Designing a minibinder for UPF0102 protein DCW94_01050

The target is UPF0102 protein DCW94_01050, from unclassified Porticoccaceae.

Target sequence: MNKDLKNHSARKATQAEGKPLLSGAAAEQMACDYLREQGLTLLGQNFRTRRGEIDLIMQDNGDLVFVEVKFRQSNAFGSAEESITRQKCERLTAAALGYMQHQHYGEDQVARFDAVAISPEPNNSSGFKLNWIKNILA

Starting binder sequence: MFRDLMEIMQMALRFKRIAEELGLDEEEREEFRKEFEEEAAKKFSDVYSKEEIKELLDEFFDVLED

The two are predicted to dock like this:
Amino acid sequence: MNKDLKNHSARKATQAEGKPLLSGAAAEQMACDYLREQGLTLLGQNFRTRRGEIDLIMQDNGDLVFVEVKFRQSNAFGSAEESITRQKCERLTAAALGYMQHQHYGEDQVARFDAVAISPEPNNSSGFKLNWIKNILA
Amino acid sequence: MFRDLMEIMQMALRFKRIAEELGLDEEEREEFRKEFEEEAAKKFSDVYSKEEIKELLDEFFDVLED
């Protein structure tokens, strides 16, 4: 009996114990692909400043869209995990300002923050579902 | 509601544009910055304390000067 095949099969059964795992990079790529399918254009990824990091930066019909990507390992928890603290919003906005300065955007550029929440979905062929939440700072 | 945060960010960008258009030196920029901070504190006083707006604008202006 081939040891690798047996270990591979046991490993897959163990991974089915409840929830697939998704790395941060894989979640970001999944969100990026989804948003592209919705018509958005990727402008940048993982833009980092001293103040914070923006996961995805997209363009939506002339609008600048800063995207926070979240992976939730459980569907059971309420809105508390989805809360965005004031401090986090301030850090995200400071990072967005840094991007806009770096790319020479002016004060008239329309911009917003969106989130893409990814969670396990066993009935989906990918094993995940995405929830695109527009304008999370409004 | 955090819509005011985006508006404050846009105000900071406007400050930078005006300061550049007027060719303000370092002392003139600092005086203009203080006036701008006072205006923002009045405008958003129902959402932010004076101390909070100053800390936020200091952060935004530091970003713009980097």

Every structure and outcome here is a computational prediction, not a measurement.

1. Problem: Should the binder swaps V63I+D66E be considered a downgrade from the starting design? Solution: No, they are predicted to be essentially a lateral move. In helix 3, the larger I63 keeps target R51 and L97 and reaches target A94. The longer E66, in the loop beyond, adds target R51 to its salt bridge with target R50. Despite these additions, the starting design remains the incumbent.

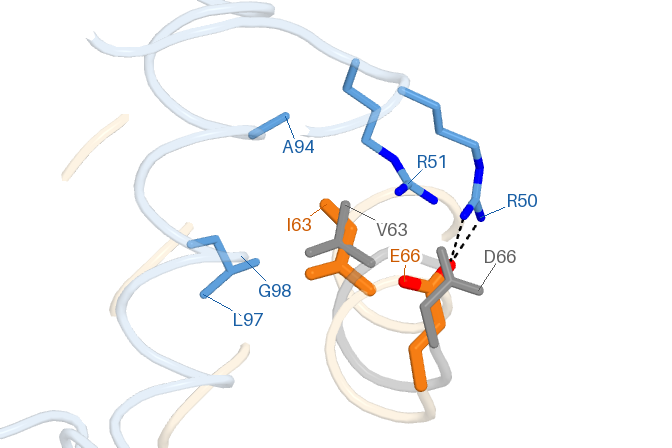
V63I+D66E beside target R50, R51, A94 and L97, with old side chains gray, new ones orange and target residues blue. Here and below, any dashes link polar atoms that lie close in one sampled model; a bond that most other predictions lack is treated as absent in the text.

2. Problem: What is the expected binding outcome of F2G+Q10R+V63I? Solution: Probably improved binding, as modelled. In helix 1, glycine gives up F2's packing against target R86, C89 and L137 and its backbone hydrogen bond, while binder M1 settles against target R86. R10 only grazes target E107, I63 trades target R51 for A94, and binder K16 slips from target Q101. These contacts do not clearly explain the gain. All three swaps carry forward.

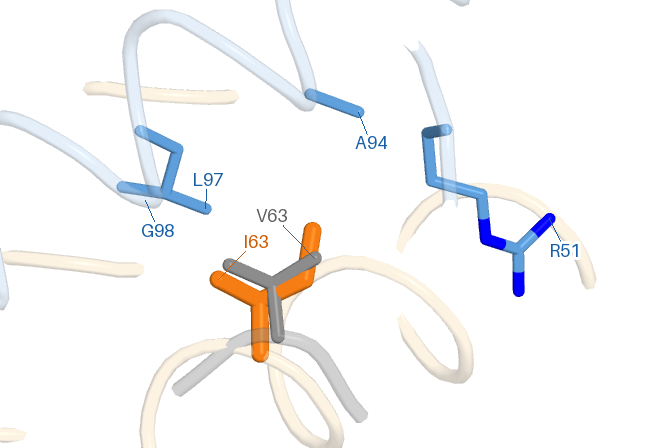
V63I beside target R51, A94 and L97.

3. Problem: How would you describe the impact of M6T+M9V+E52Q on binding? Solution: Strongly negative, by prediction, with no reliable placement of the binder. In the incumbent, helix 1 lays M6 against target A111 and F113, and M9 against target T93, L97 and M100, while E52 in helix 3 pairs with target R86. Shorter side chains and a missing charge plausibly undermine these contacts.

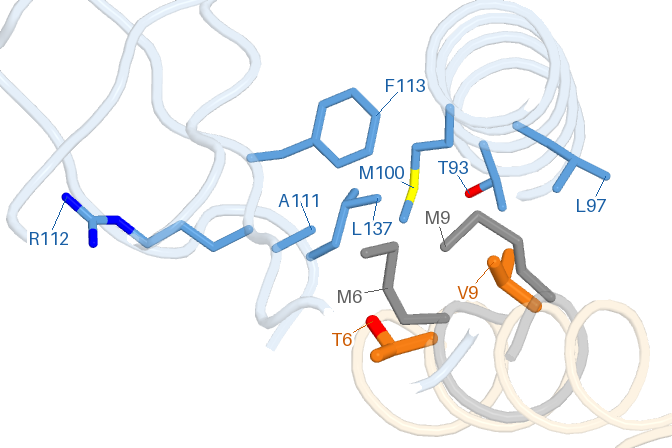
M6T+M9V laid onto the incumbent's pose, near target T93, L97, M100 and F113.

4. Problem: Is M9K+Y48F a downgrade from the incumbent? Solution: Yes, a large predicted downgrade, with no dependable pose. Lysine brings a charge to M9's largely nonpolar site, and phenylalanine removes the hydroxyl from Y48, a loop residue resting on target R86. Either could be responsible.

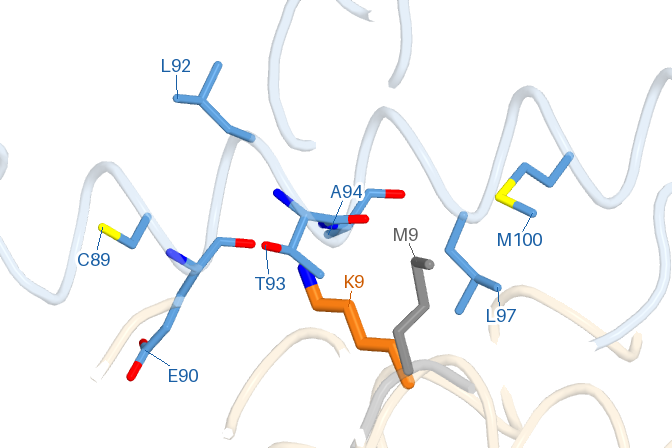
M9K laid onto the incumbent's pose, near target T93, L97 and M100.

5. Problem: What should we expect from M9Y+Y48E? Solution: Greatly diminished predicted binding, and the pose is again uncertain. A rigid ring may fit poorly where flexible M9 sits. Glutamate could in principle pair with target R86, but it sacrifices the ring that Y48 lays there.

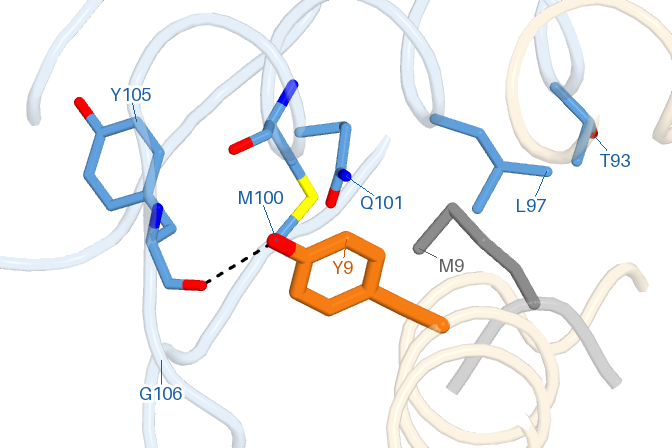
M9Y near target T93, L97 and M100.

6. Problem: How does R10A+D62Q+D66L affect binding? Solution: Negatively, the prediction suggests. A10 brushes target E107 much as R10 does. Near the binder's C-terminus, D62 and D66 each form a salt bridge with target R50, whereas their neutral replacements make no lasting contact. Lost charge pairing is the likely cost.

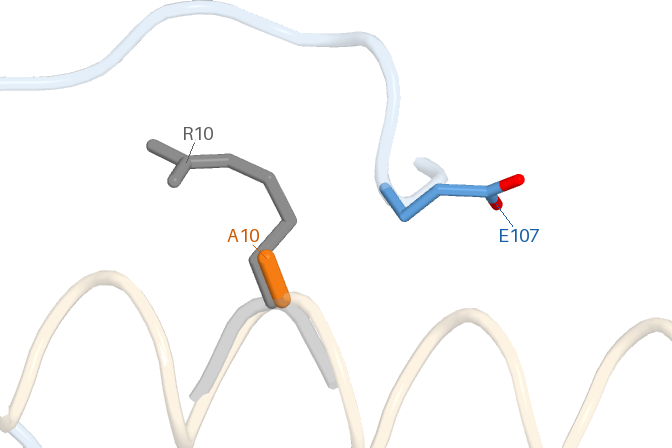
R10A beside target E107.

7. Problem: Should L64V+D66E count as a downgrade? Solution: No, it is a predicted upgrade. At the end of helix 3, the smaller V64 keeps target L97 but lets go of target Q101. E66 moves the salt bridge from target R50 to R51, and binder L13 gains target M100. A subtle resettling may explain the benefit, and both swaps join the incumbent.

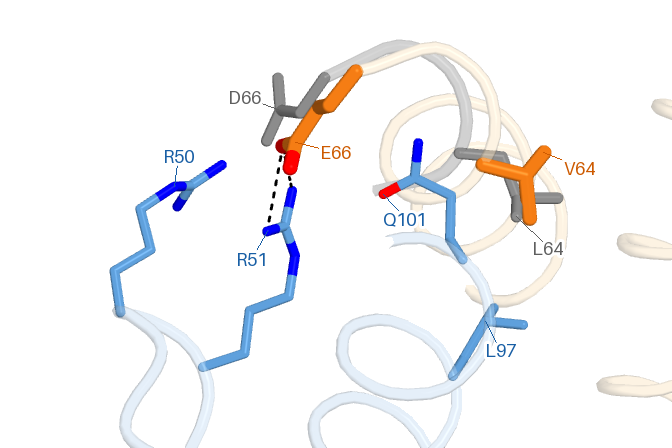
L64V+D66E beside target R50, R51, L97 and Q101.

8. Problem: What is the expected outcome of M1W+M9P+R17N? Solution: Much weaker modelled binding. The N-terminal W1 only skims target R86, P9 retains just target L97, and N17 in helix 1 loses the salt bridge to target E107. Binder R3 also loses its backbone hydrogen bond to target L137. Proline may distort the helix, compounding the lost packing.

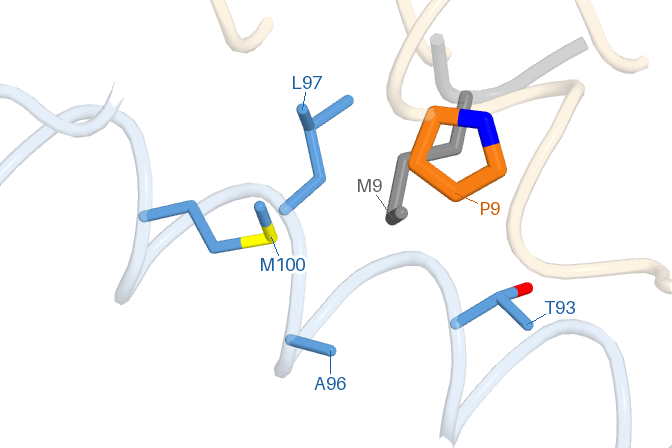
M9P near target T93, L97 and M100.

9. Problem: How would you describe the impact of L13R+K16N+E59D? Solution: Sharply negative in the prediction, which finds no trustworthy pose. L13 in helix 1 normally nestles against target L97, M100, G106 and E107, a partly greasy site that may reject arginine. Aspartate shortens E59's reach from helix 3 toward target R51, while K16 has only a glancing contact with target Q101 to lose.

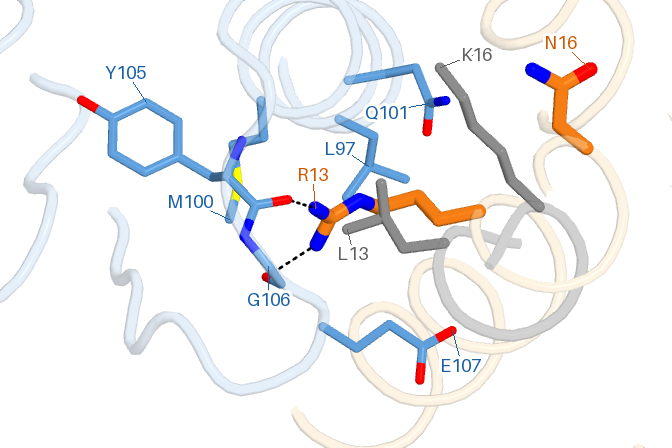
L13R+K16N near target L97, M100, Q101 and E107.

10. Problem: Would M1D+K16Y+V64W be a step down? Solution: Yes, a steep one, as computed. Both new rings lean on target Q101, but D1 abandons target R86. Binder E59 loses its salt bridge with target R51 and sits near the like-charged target E90. The added bulk may shift the binder unfavorably.

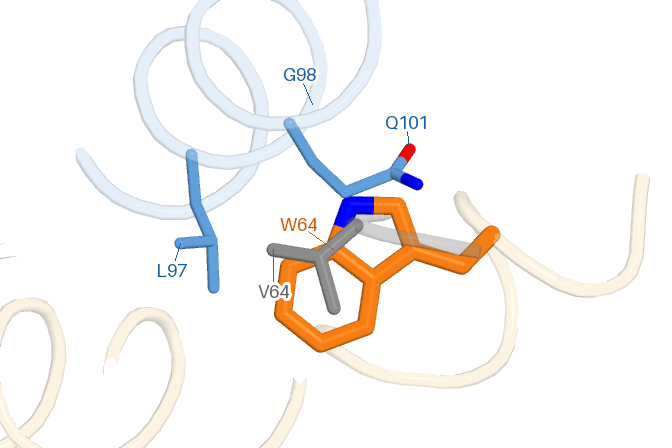
V64W near target L97 and Q101, with the old binder laid onto the new pose.

11. Problem: What outcome do you expect for L5M+R10N+V47Y? Solution: Diminished binding is predicted. M5 in helix 1 keeps leucine's partners, target C89, E90 and T93. However, N10 loosens the contact R10 now makes with target E107, loop residue Y47 loses a faint touch on target R86, and binder E66 parts from target R51. These losses may add up.

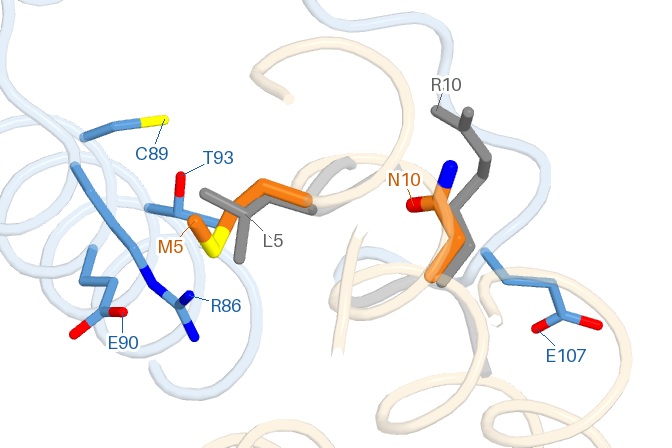
L5M+R10N beside target C89, E90, T93 and E107.

12. Problem: What impact does A12F+Y48K+F60I have? Solution: A severely negative predicted one, without a convincing pose. F60 in helix 3 covers target T93, A94 and L97, which isoleucine may do less well. F12 in helix 1 could crowd target L97, which alanine only brushes, and K48 could repel target R86.

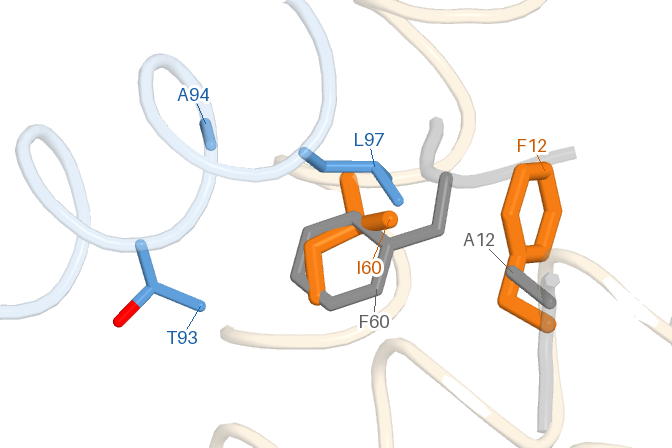
F60I+A12F near target T93, A94 and L97.

13. Problem: Should we regard R3W+M9T as a downgrade? Solution: Yes, a large one is predicted. W3 preserves the hydrogen bond to target L137, which uses only backbone atoms. T9 keeps target L97 but loses target T93 and M100. Every candidate replacing M9 has fared far worse, suggesting that this site needs a long, flexible, nonpolar chain, though none changes it alone.

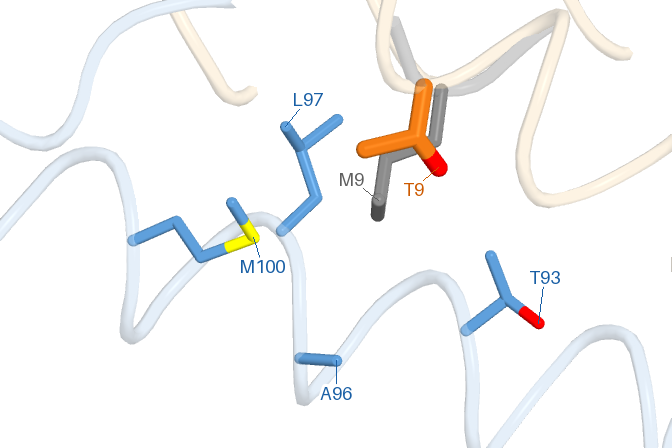
M9T near target T93, L97 and M100.

14. Problem: What is the expected result of R14A+E59V+I63K? Solution: Much poorer predicted binding, with no settled pose. Alanine trims away the helix 1 side chain lying on target E107, and valine cannot form E59's salt bridge with target R51. Lysine puts a positive charge where I63 meets target R51, A94 and L97, plausibly a poor match.

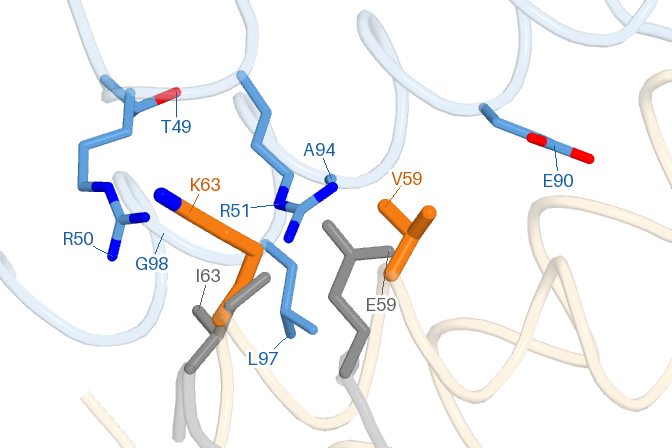
I63K+E59V near target R51, A94 and L97.

15. Problem: How would you judge the impact of R3K+L5I+Y48F? Solution: Strongly negative, as modelled, and the binder cannot be placed reliably. The swaps look conservative, but they involve the backbone link to target L137, the packing on target C89, E90 and T93, and the ring against target R86. The contacts do not identify a cause.

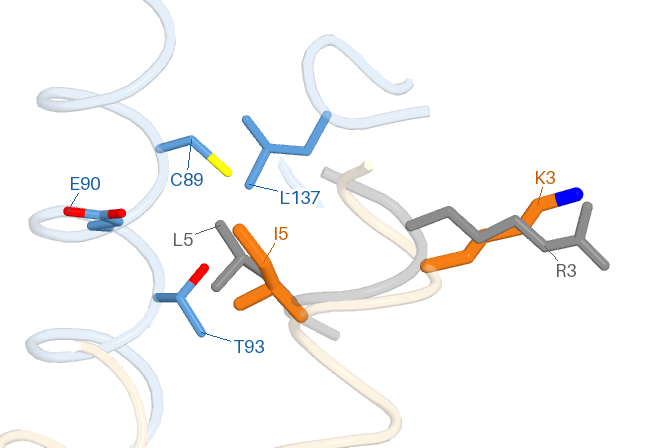
L5I+R3K near target C89, E90, T93 and L137.

16. Problem: Is R3K+L5I+L22K a downgrade? Solution: No, it is a predicted upgrade and becomes the incumbent. K3 and I5 keep their predecessors' partners, position 22 in helix 1 still makes no stable target contact, and binder M6 gains target L137. No single swap can take the credit. The contrast with the previous candidate suggests that Y48's hydroxyl matters, although L22K also differs.

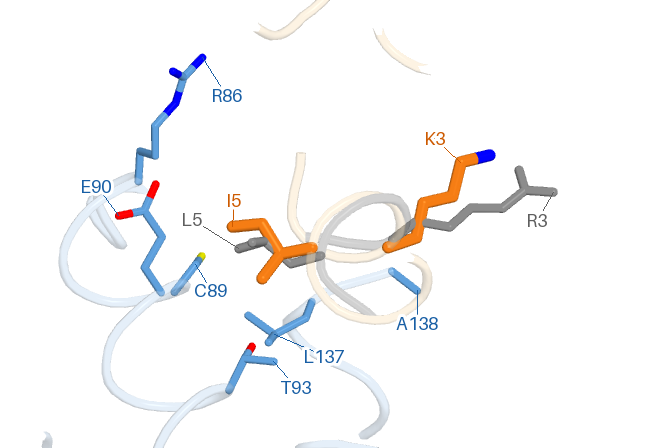
L5I+R3K near target R86, C89, E90, T93 and L137.

17. Problem: What should we expect from R17L+I63A? Solution: A large drop in predicted binding. L17 touches target G106 but forfeits the salt bridge to target E107. The small A63 no longer reaches target A94, and binder I5 loses target E90. New polar contacts from binder E59 and D62 to target R51 apparently cannot compensate.

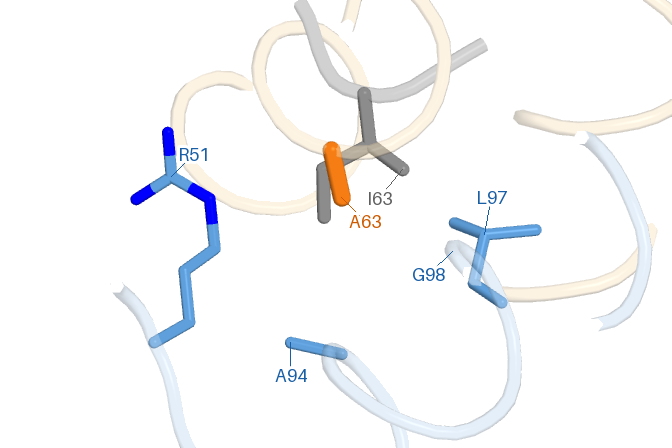
I63A beside target R51, A94 and L97.

18. Problem: How would you describe the impact of M6I+E59V? Solution: Negligible, by prediction, so the incumbent stays. I6 holds target F113 but loses target A111 and L137. V59 still rests on target R51, though neither it nor binder E66 forms a salt bridge there. This tolerance suggests that candidate 14 suffers mainly from R14A or I63K.

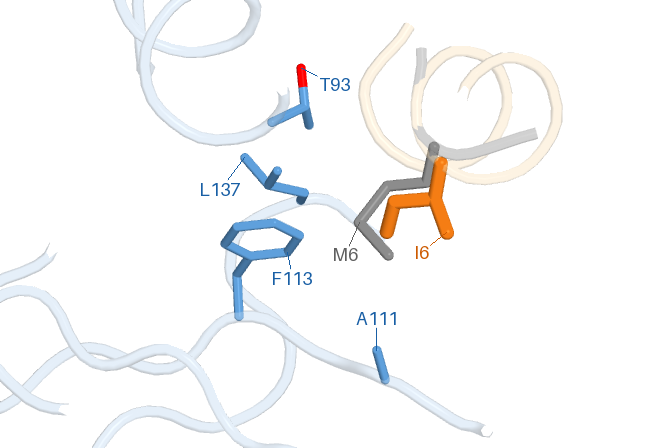
M6I beside target A111, F113 and L137.

The best design is candidate 16, which carries F2G+R3K+L5I+Q10R+L22K+V63I+L64V+D66E. It has a confidently modelled interface and is predicted to bind far better than the start.

Final binder sequence: MGKDIMEIMRMALRFKRIAEEKGLDEEEREEFRKEFEEEAAKKFSDVYSKEEIKELLDEFFDIVEE

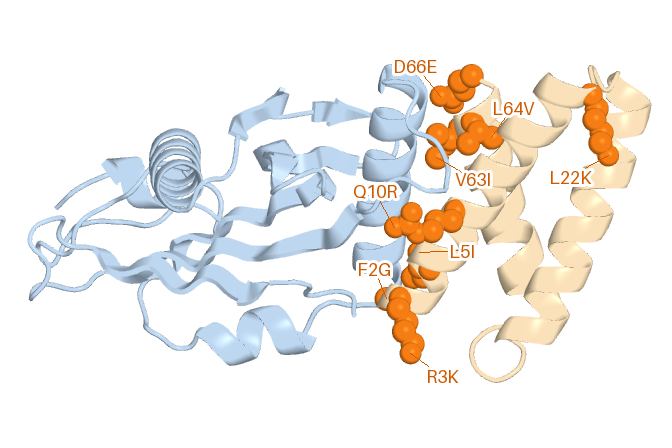
The whole final complex, with the target pale blue, the binder pale orange and side chains that differ from the start as orange spheres.

What does this target want from a binder? The predictions favor a nonpolar core from helices 1 and 3 around target T93, A94, L97 and M100: flexible M9, aliphatic L13, aromatic F60, and branched I63 and V64. Alongside it, binder positions 5 and 6 suit hydrophobic chains against target C89 and F113, while position 3 holds target L137 through its backbone.

Around that core, they favor complementary charges: binder R17 for target E107, binder E52 with the Y48 ring for target R86, and an acidic C-terminal stretch for target R50 and R51, though the charge on binder E59 appears dispensable. Because the swaps come in groups, these assignments remain inferences. The predictions argue against replacing binder M9 or Y48, putting charges or extra rings into the core, shrinking binder positions 60 or 63, and neutralizing binder R17 or positions 62 and 66 together.